Side-chain recognition between a minibinder and a bacterial DUF1257 protein

A phenylalanine sits in the loop that joins a helix of this bacterial DUF1257 domain-containing protein to a hairpin of strands. Helix, loop and hairpin formed most of the site for an 86-residue minibinder. All structures and outcomes described here were predicted by computation, and none was measured in the laboratory.

Target sequence: MSHFTQVETKINDLVALKAALEELGLQFEEAAEDQLVKVRGWKGSTLTAEAKIKASKSYDIGLQLTEEGTYKLVADWWGIEEETNEEAAKIQQRIVQCYAKHKVKAEVAKQGFTLDEEQVEADGTIRLSVSRW

Starting binder sequence: QLPLKLIISIRRRDSDIDLSDYDEDDDDYFYFDDDVLSAPLSFAYNGYSDDDGDFDIDIDDDGAYTIRLNNGNFEIIFYVQDDDDD

Predicted complex (target, then binder):
């Protein structure tokens, strides 16, 4: 476990997370009831988690459930960065931001709003324009 | 009858903007009257009560609504878009 580190999140809704991961093209695997999935790390190291995202050919991002009901992202981030040539922070940001977008979309739809426009601004901010009659 | 329009921004929390420092003439910030607030407040309270735990809602002294997604890294800011209230 020497290369695994964790990133705290407030993710608590796997329906919204699955929608976000599908949009991002990332494979997601949940553990069966009363089981855990193996999260792959450097040199074949593993740890266990309630779910995982396939981050690259060799590495996974584990989702470990906390006592508060949220998930931590646990991964060998250095290995992921080396294999994908992408900063771990950017990978984390895409997942969390896309998750937040799907949570917001679901809630505004529940409140009777329709989506008029969605765009990403130059600074990376997602901007949603919604209306309700 | 005109639709209620909202702009929703999902941005990284590391903004240095302190909402408590805005004055009433600042274009970055605007007040809602009671008629406009009823719809956004209904959205904020009915969909995101403390019992549900998904969002925290703050209304600062200047009337801006900031709704934080409980993921620690992003904030969601609602702006009422007043296109047709002339």
């Amino acid at each position: 476990m020497s290369h695994f580190t964790q990133v705290e999140t407030k993710i608590n809704d796997l329906v919204a997370l699955k929608a976000a991961l599908e949009e991002l093209g990332l494979q997601f695997e949940e553990a069966a009831e009363d089981q855990l999935v193996k999260v792959r790390g450097w040199k074949g190291s593993t740890l266990t988690a309630e779910a995982k995202i396939k981050a690259s050919k060799s590495y996974d991002i584990g989702l470990q459930l906390t006592e508060e009901g949220t998930y931590k992202l646990v991964a060998d981030w250095w290995g992921i960065e080396e294999e994908t040539n992408e900063e771990a922070a950017k990978i984390q940001q895409r997942i969390v931001q896309c998750y937040a977008k799907h949570k917001v979309k679901a809630e505004v739809a529940k409140q009777g709003f329709t989506l008029d426009e969605e765009q990403v601004e130059a600074d990376g901010t997602i901007r949603l324009s919604v209306s309700r009659w | 009858q005109l639709p209620l329009k909202l702009i929703i921004s999902i941005r990284r929390r590391d903004s240095d903007i302190d909402l408590s420092d805005y004055d009433e003439d600042d274009d970055d910030y605007f007040y809602f009257d009671d008629d406009v607030l009823s719809a956004p407040l209904s959205f904020a309270y009915n969909g995101y009560s403390d019992d549900d735990g998904d969002f925290d809602i703050d209304i600062d002294d200047d009337g801006a609504y900031t709704i934080r997604l409980n993921n620690g890294n992003f904030e969601i800011i609602f702006y009422v878009q007043d296109d047709d209230d002339d």

The binder's first strand paired with the target's, forming backbone hydrogen bonds from L4, L6, I8 and I10 to target R132, V130, L128 and I126, respectively. Binder L4 and L6 also lay against the phenylalanine, F113. Each mutant was made from the best design up to that point, called the parent, and all substitutions were in the binder.

(1) R11V with L69M was predicted to be equivalent to the parent. In the first strand, the shorter valine only grazed target T125, on which arginine had rested. Position 69, in the third strand, made no lasting contact as either residue. The binder moved, and its N71 left target K10. The parent was retained.

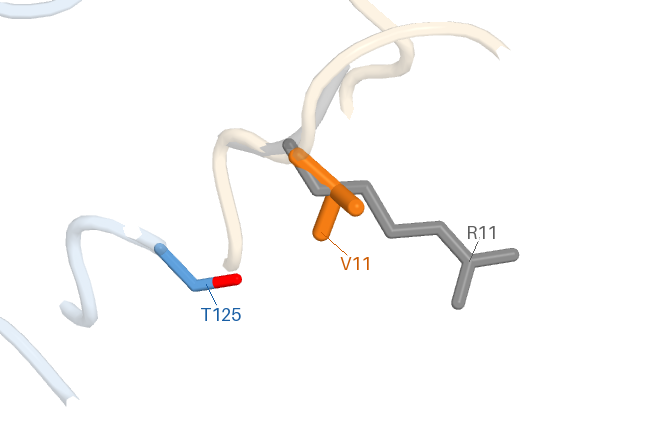
R11V beside target T125, with the old side chain gray, the new one orange and the target's residues blue. Here and below, any dashes link polar atoms that lie close in one sampled model; the text goes by what most predictions agree on, which may be fewer bonds.

(2) After Y48W and F74Q, the binder was predicted to bind as before. The larger ring at position 48, in the second helix, reached target Y99 and A100. Loop residue Q74 stayed against target V96 and Q97 and hydrogen-bonded to Q93, while a change in seating brought binder F43 onto target V104. These contacts brought no net benefit, and neither substitution was kept.

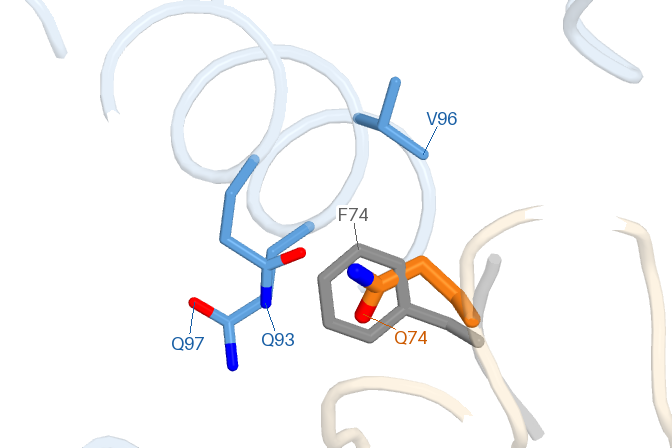
F74Q with target Q93, V96 and Q97.

(3) Next to the parent, the mutant with L6P, L69I, N70L and F74L was predicted to bind worse. It could not be placed reliably on the target and was dropped. Proline lacks the amide hydrogen used in strand pairing, so L6P may have broken the link to target V130, although the accompanying substitutions could also have contributed.

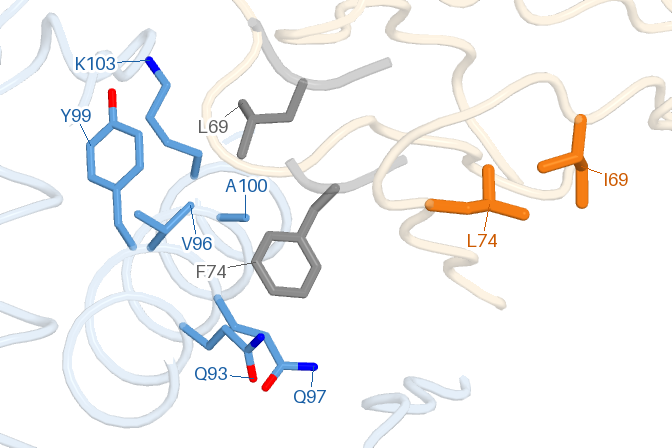
F74L and L69I, overlaid on the parent's pose, near target Q93, V96, Q97 and Y99.

(4) Predicted affinity after L6I and D54E was unchanged. Isoleucine kept the contact with target F113 and the backbone bond to V130, but no longer lay against the V130 side chain. The longer acid at loop position 54 lost its hydrogen bond to target N12, and the binder shifted. Both losses appeared tolerable, but the parent stayed.

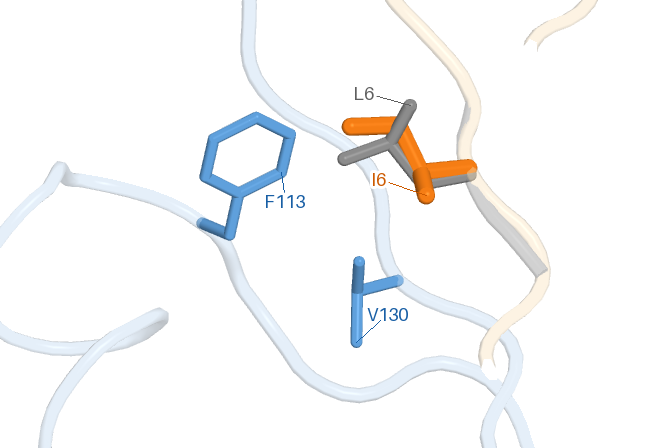
L6I with target F113 and V130.

(5) With A39E and N70Q, affinity was expected to stay put. Glutamate in the second helix merely brushed target R132, forming no salt bridge despite the opposite charges. Position 70 remained out of steady contact. The binder sat somewhat differently, and the mutant was set aside.

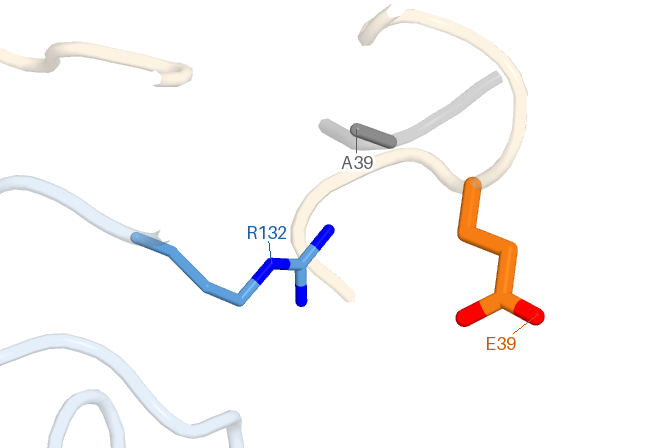
A39E near target R132.

(6) The substitutions L4I and I10Y loosened the binder's predicted hold. No dependable complex emerged, and the parent stood. L4 had touched target F113, while I10 had nestled against A100, K101 and V104, with its backbone bonded to Q97 and I126. Tyrosine may have been too bulky between helix and strand, but its effect was not separated from that of L4I.

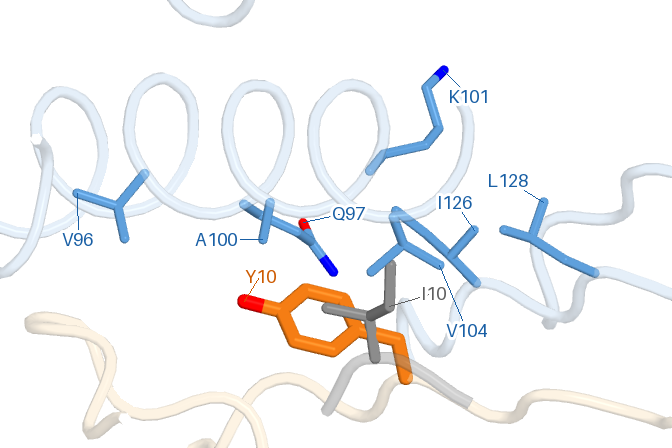
I10Y among target Q97, A100, K101, V104 and I126.

(7) Against the parent, the combination of P3V, L6S, S9L and I10T gave weaker predicted binding. Its position on the target was uncertain, and it was discarded. P3 had rested on target W133, and S9 had only skimmed T125 and I126. Small hydroxyl-bearing residues at positions 6 and 10 plausibly removed too much of the strand's nonpolar surface.

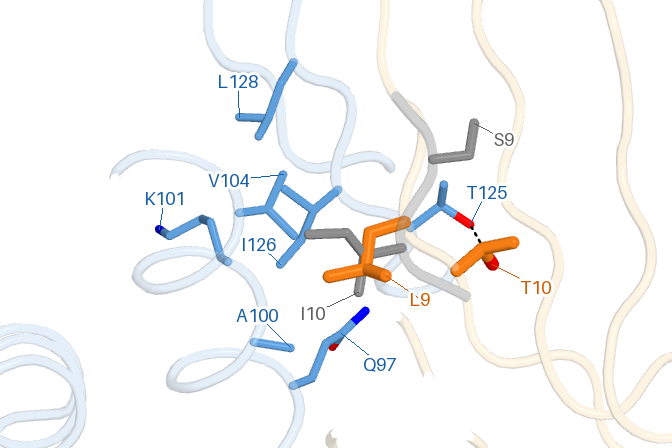
I10T and S9L with target A100, K101, V104, T125 and I126.

(8) After I8F and G72E, the binder was predicted to bind more loosely. No binding mode was well defined, and neither substitution was retained. I8 had fitted against target V104 and V130, where a rigid ring may have lacked room. G72 had no steady target contact, but replacing a glycine could have strained its loop.

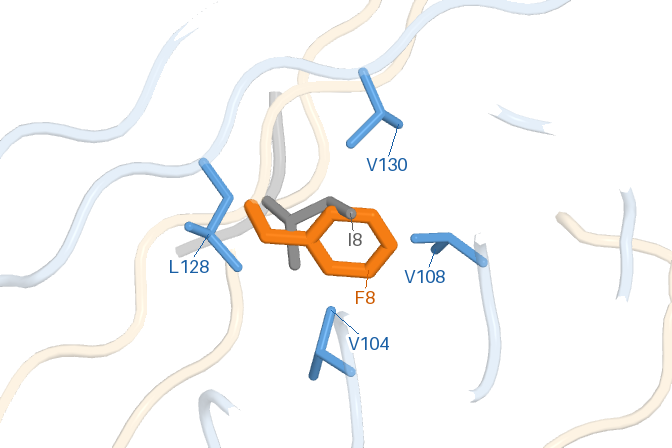
I8F among target V104, V108, L128 and V130.

(9) The mutant carrying L6D and D54L was predicted to bind worse than the parent. It too lacked a reliable placement and was dropped. Since the bond from D54 to target N12 had seemed dispensable in mutant 4, the likelier cause was a carboxylate placed against the nonpolar target residues F113 and V130.

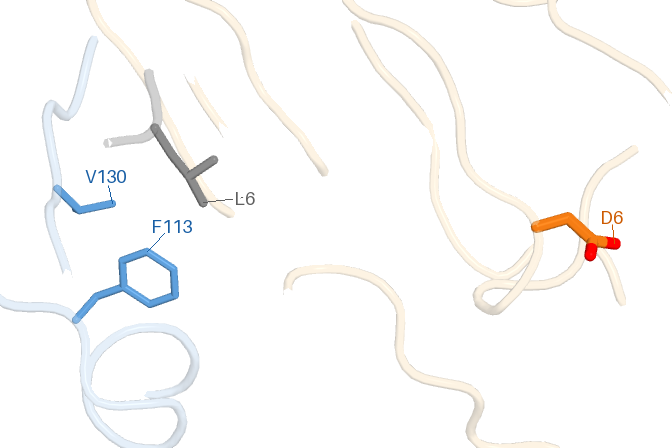
L6D, overlaid on the parent's pose, with target F113 and V130.

(10) Predicted affinity after K5R and S9D was improved. Arginine, like lysine, only grazed target V130 and S131. Aspartate, however, settled against target T125 and formed a salt bridge with R127 across the paired strands. That bridge was the most evident explanation, though S9D was not tried alone. The binder shifted, its N71 left target K10, and this mutant became the parent.

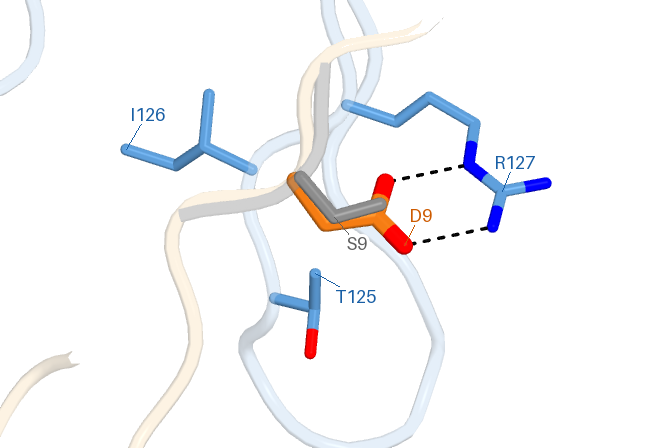
S9D with target T125, I126 and R127.

(11) With R12E, G47A, N73D and F74N, affinity was expected to increase. In the loops, E12 traded a hydrogen bond to target Q93 for simple contact, and N74 lay against V96 where phenylalanine had met Q93 and Q97. D73 reached target T9, K10 and V96 and hydrogen-bonded to the K10 backbone. Helical A47 brushed target K103.

As the binder resettled, its A39 met target F113, and its D50 and D52 formed salt bridges with target K10. No single substitution could be credited, and all four passed into the new parent.

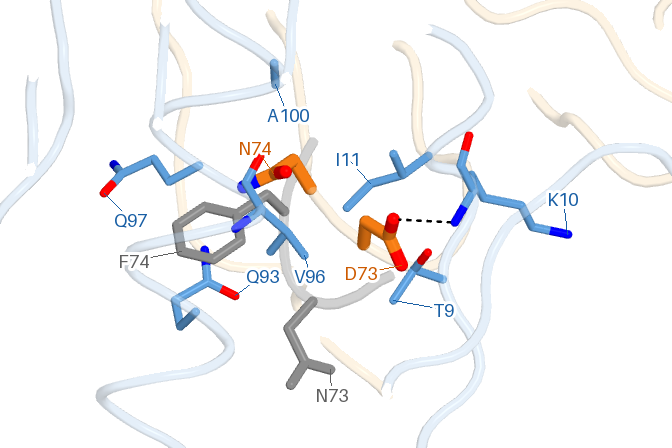
N73D and F74N with target T9, K10, Q93, V96 and Q97.

(12) The substitutions I10L and E12D made the predicted hold far looser. The complex was no longer modelled with confidence, and the parent was kept. Both were conservative: leucine moves a branch outward, and aspartate is one methylene shorter than glutamate. The fit of I10 against target A100, K101 and V104 may have depended on exact shape, though shortening E12 beside target Q93 could also have mattered.

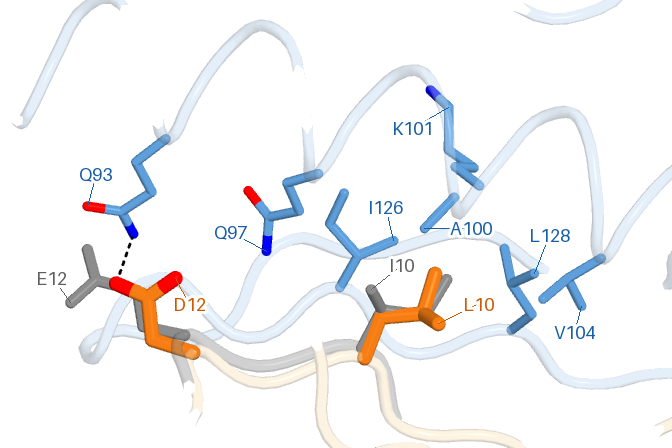
I10L and E12D with target Q93, A100, K101 and V104.

(13) The mutant with R11Q, F43I, Y48F and N71D was computed to be equivalent to the parent. In the second helix, I43 left target V104, kept E107 and reached V108 and F113, while F48 spread over A100, K103 and V104. Q11 still rested on target T125, but D71 only grazed K10.

Binder N46 gained target E107, and N74 bonded to the V96 backbone. Against these gains, binder I7 lost target S129, I10 lost V104, and D50 lost its bridge to K10. The mutant was not adopted.

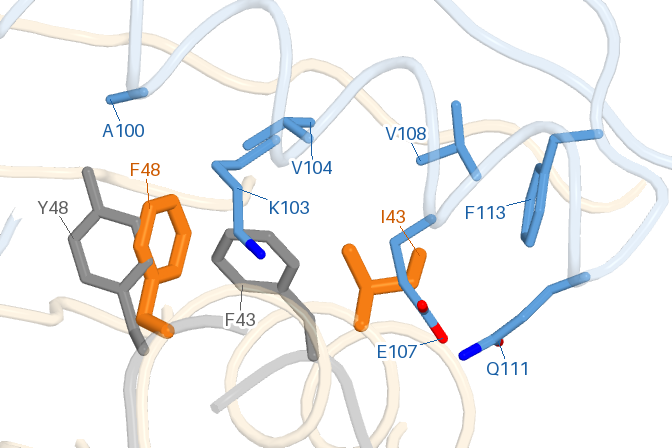
F43I and Y48F with target A100, K103, V104, E107, V108 and F113.

(14) After F43I and Y48F alone, the binder was predicted to bind more tightly. I43 again met target E107, V108 and F113. Without its hydroxyl, ring 48 covered target A100, K103 and V104, a largely nonpolar surface that tyrosine had scarcely reached. Binder N46 and A47 gained target E107, while N71 and I76 lost target K10 and V104, respectively. The pair was carried forward; R11Q, N71D or both had apparently offset its benefit in mutant 13.

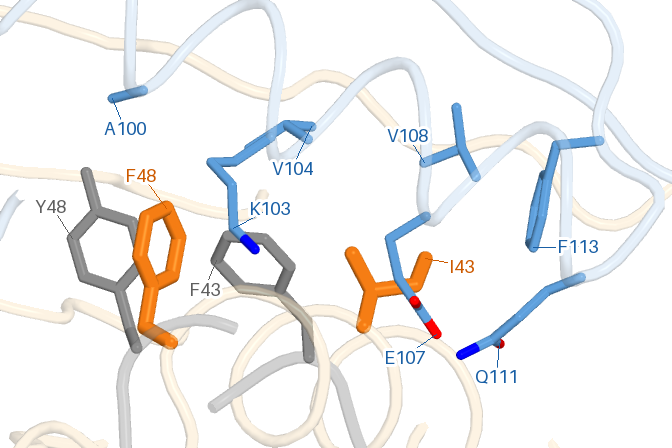
F43I and Y48F against target A100, K103, V104, E107, V108 and F113.

(15) Next to the parent, the mutant with D50P and D58T was predicted to bind better. The contacts did not explain this: loop residue D50 had only brushed target N12, and neither new residue touched the target steadily. Proline may have stiffened the loop, or threonine may have suited the second strand. This mutant became the parent.

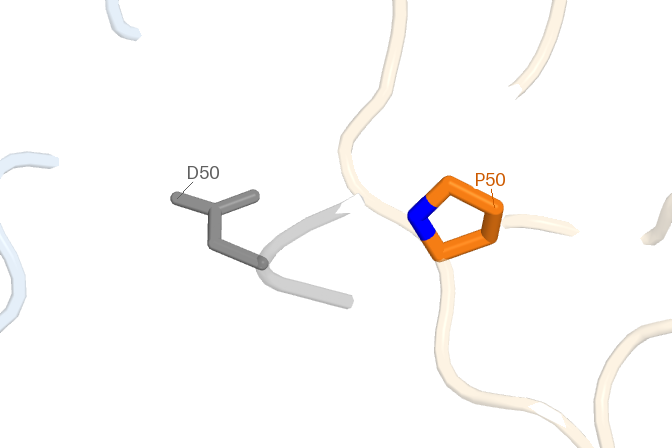
D50P, with the parent overlaid on the mutant's pose and no target residue near enough to be drawn.

(16) Predicted affinity after P3R and L6Y was unchanged. R3 kept the contact with target W133 and added a salt bridge to D116 and a hydrogen bond to S131. Y6 preserved leucine's contacts with target F113 and V130, suggesting room for a ring. The new polar bonds may only have repaid the cost of displacing water, and the parent was retained.

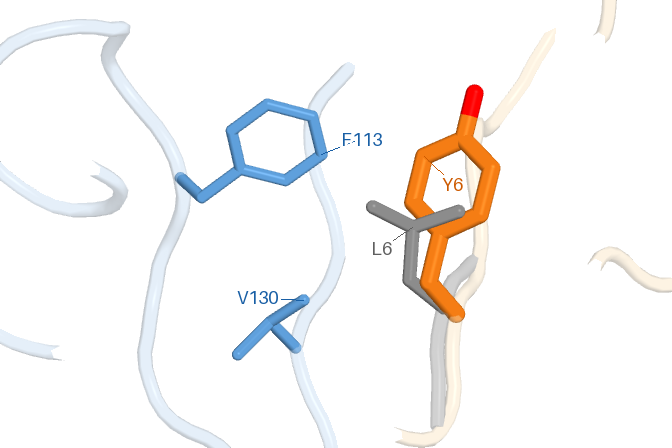
L6Y with target F113 and V130.

(17) With I7W, D9L, A47D and N74A, affinity was expected to fall sharply. No trustworthy complex was obtained, and the mutant was rejected. D9L removed the charge that paired with target R127, and I7W put a bulky ring beside that same arginine. A47D and N74A altered residues lying against target K103 and V96, so the blame could not be apportioned.

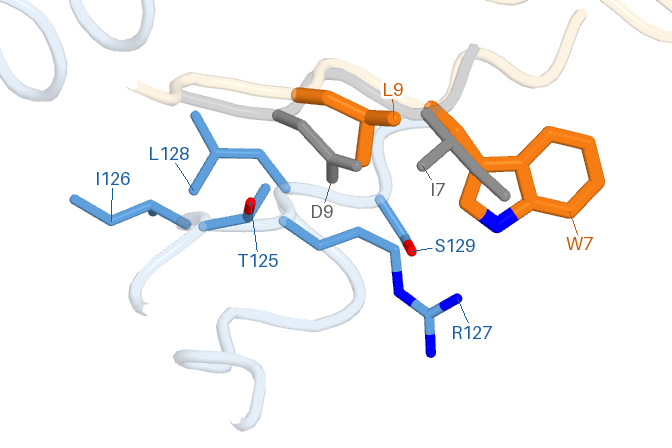
D9L and I7W with target T125, R127 and S129.

(18) The substitutions L2M and I43A loosened the predicted hold. Loop position 2 had no steady contact before or after. Alanine at 43 lost target F113 and only skimmed E107 and V108, so the missing nonpolar bulk was the probable cause. The parent stayed.

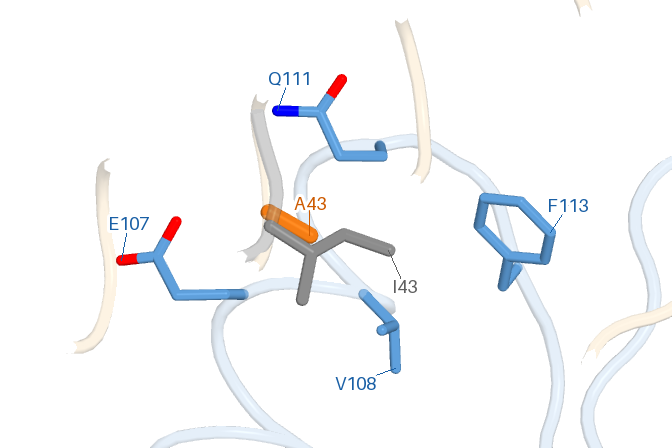
I43A with target E107, V108 and F113.

(19) Against the parent, the combination of L6F, I8D, F48L and N74D gave far weaker predicted binding. It had no reliable placement and was discarded. Since tyrosine had been tolerated at position 6, L6F was an unlikely culprit. I8D put a charge against nonpolar target V104 and was the stronger suspect, though F48L also removed a ring from that patch and N74D added an acid beside target V96.

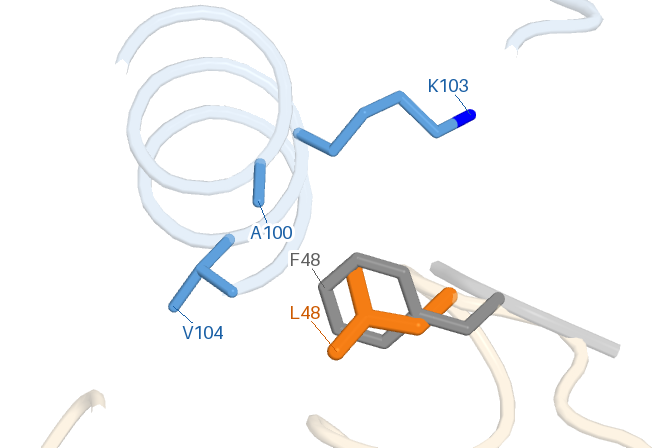
F48L with target A100, K103 and V104.

The best design overall was mutant 15, which was confidently modelled and predicted to bind far better than the starting binder. It carried K5R, S9D, R12E, F43I, G47A, Y48F, D50P, D58T, N73D and F74N.

Final binder sequence: QLPLRLIIDIRERDSDIDLSDYDEDDDDYFYFDDDVLSAPLSIAYNAFSPDDGDFDITIDDDGAYTIRLNNGDNEIIFYVQDDDDD

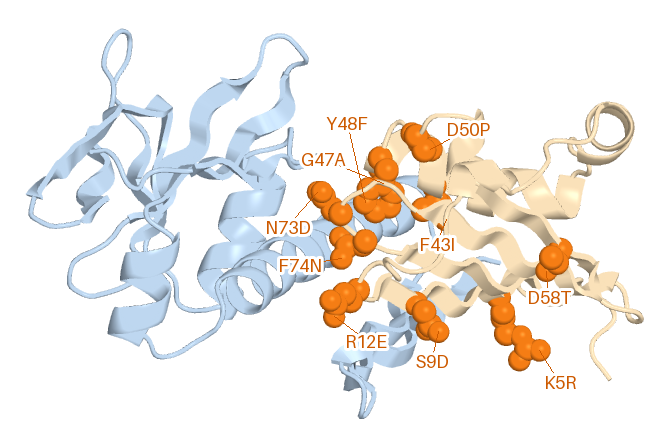
The final complex, with the target pale blue, the binder pale orange and the side chains that differ from the start as orange spheres.

For this target, the predictions favored an unbroken binder strand paired with target I126 through R132, with nonpolar side chains at positions 4, 6, 8 and 10. Position 6, beside target F113 and V130, accepted leucine, isoleucine or tyrosine. Isoleucine was the safest choice at 8 and 10, against target V104: every mutant that replaced either fared worse, although each carried other substitutions. On the strand's opposite face, an aspartate at 9 complemented target R127.

In the second helix, the predictions favored isoleucine at 43, against target V108 and F113, together with phenylalanine at 48, over A100, K103 and V104. Polar loop residues, D73 and N74, suited the edge near target K10 and V96, and P50 with T58 helped without direct contact. The substitutions to avoid appeared to be proline within the paired strand, charged or small polar residues on its nonpolar face, rings at 8 or 10, and a side chain as small as alanine at 43.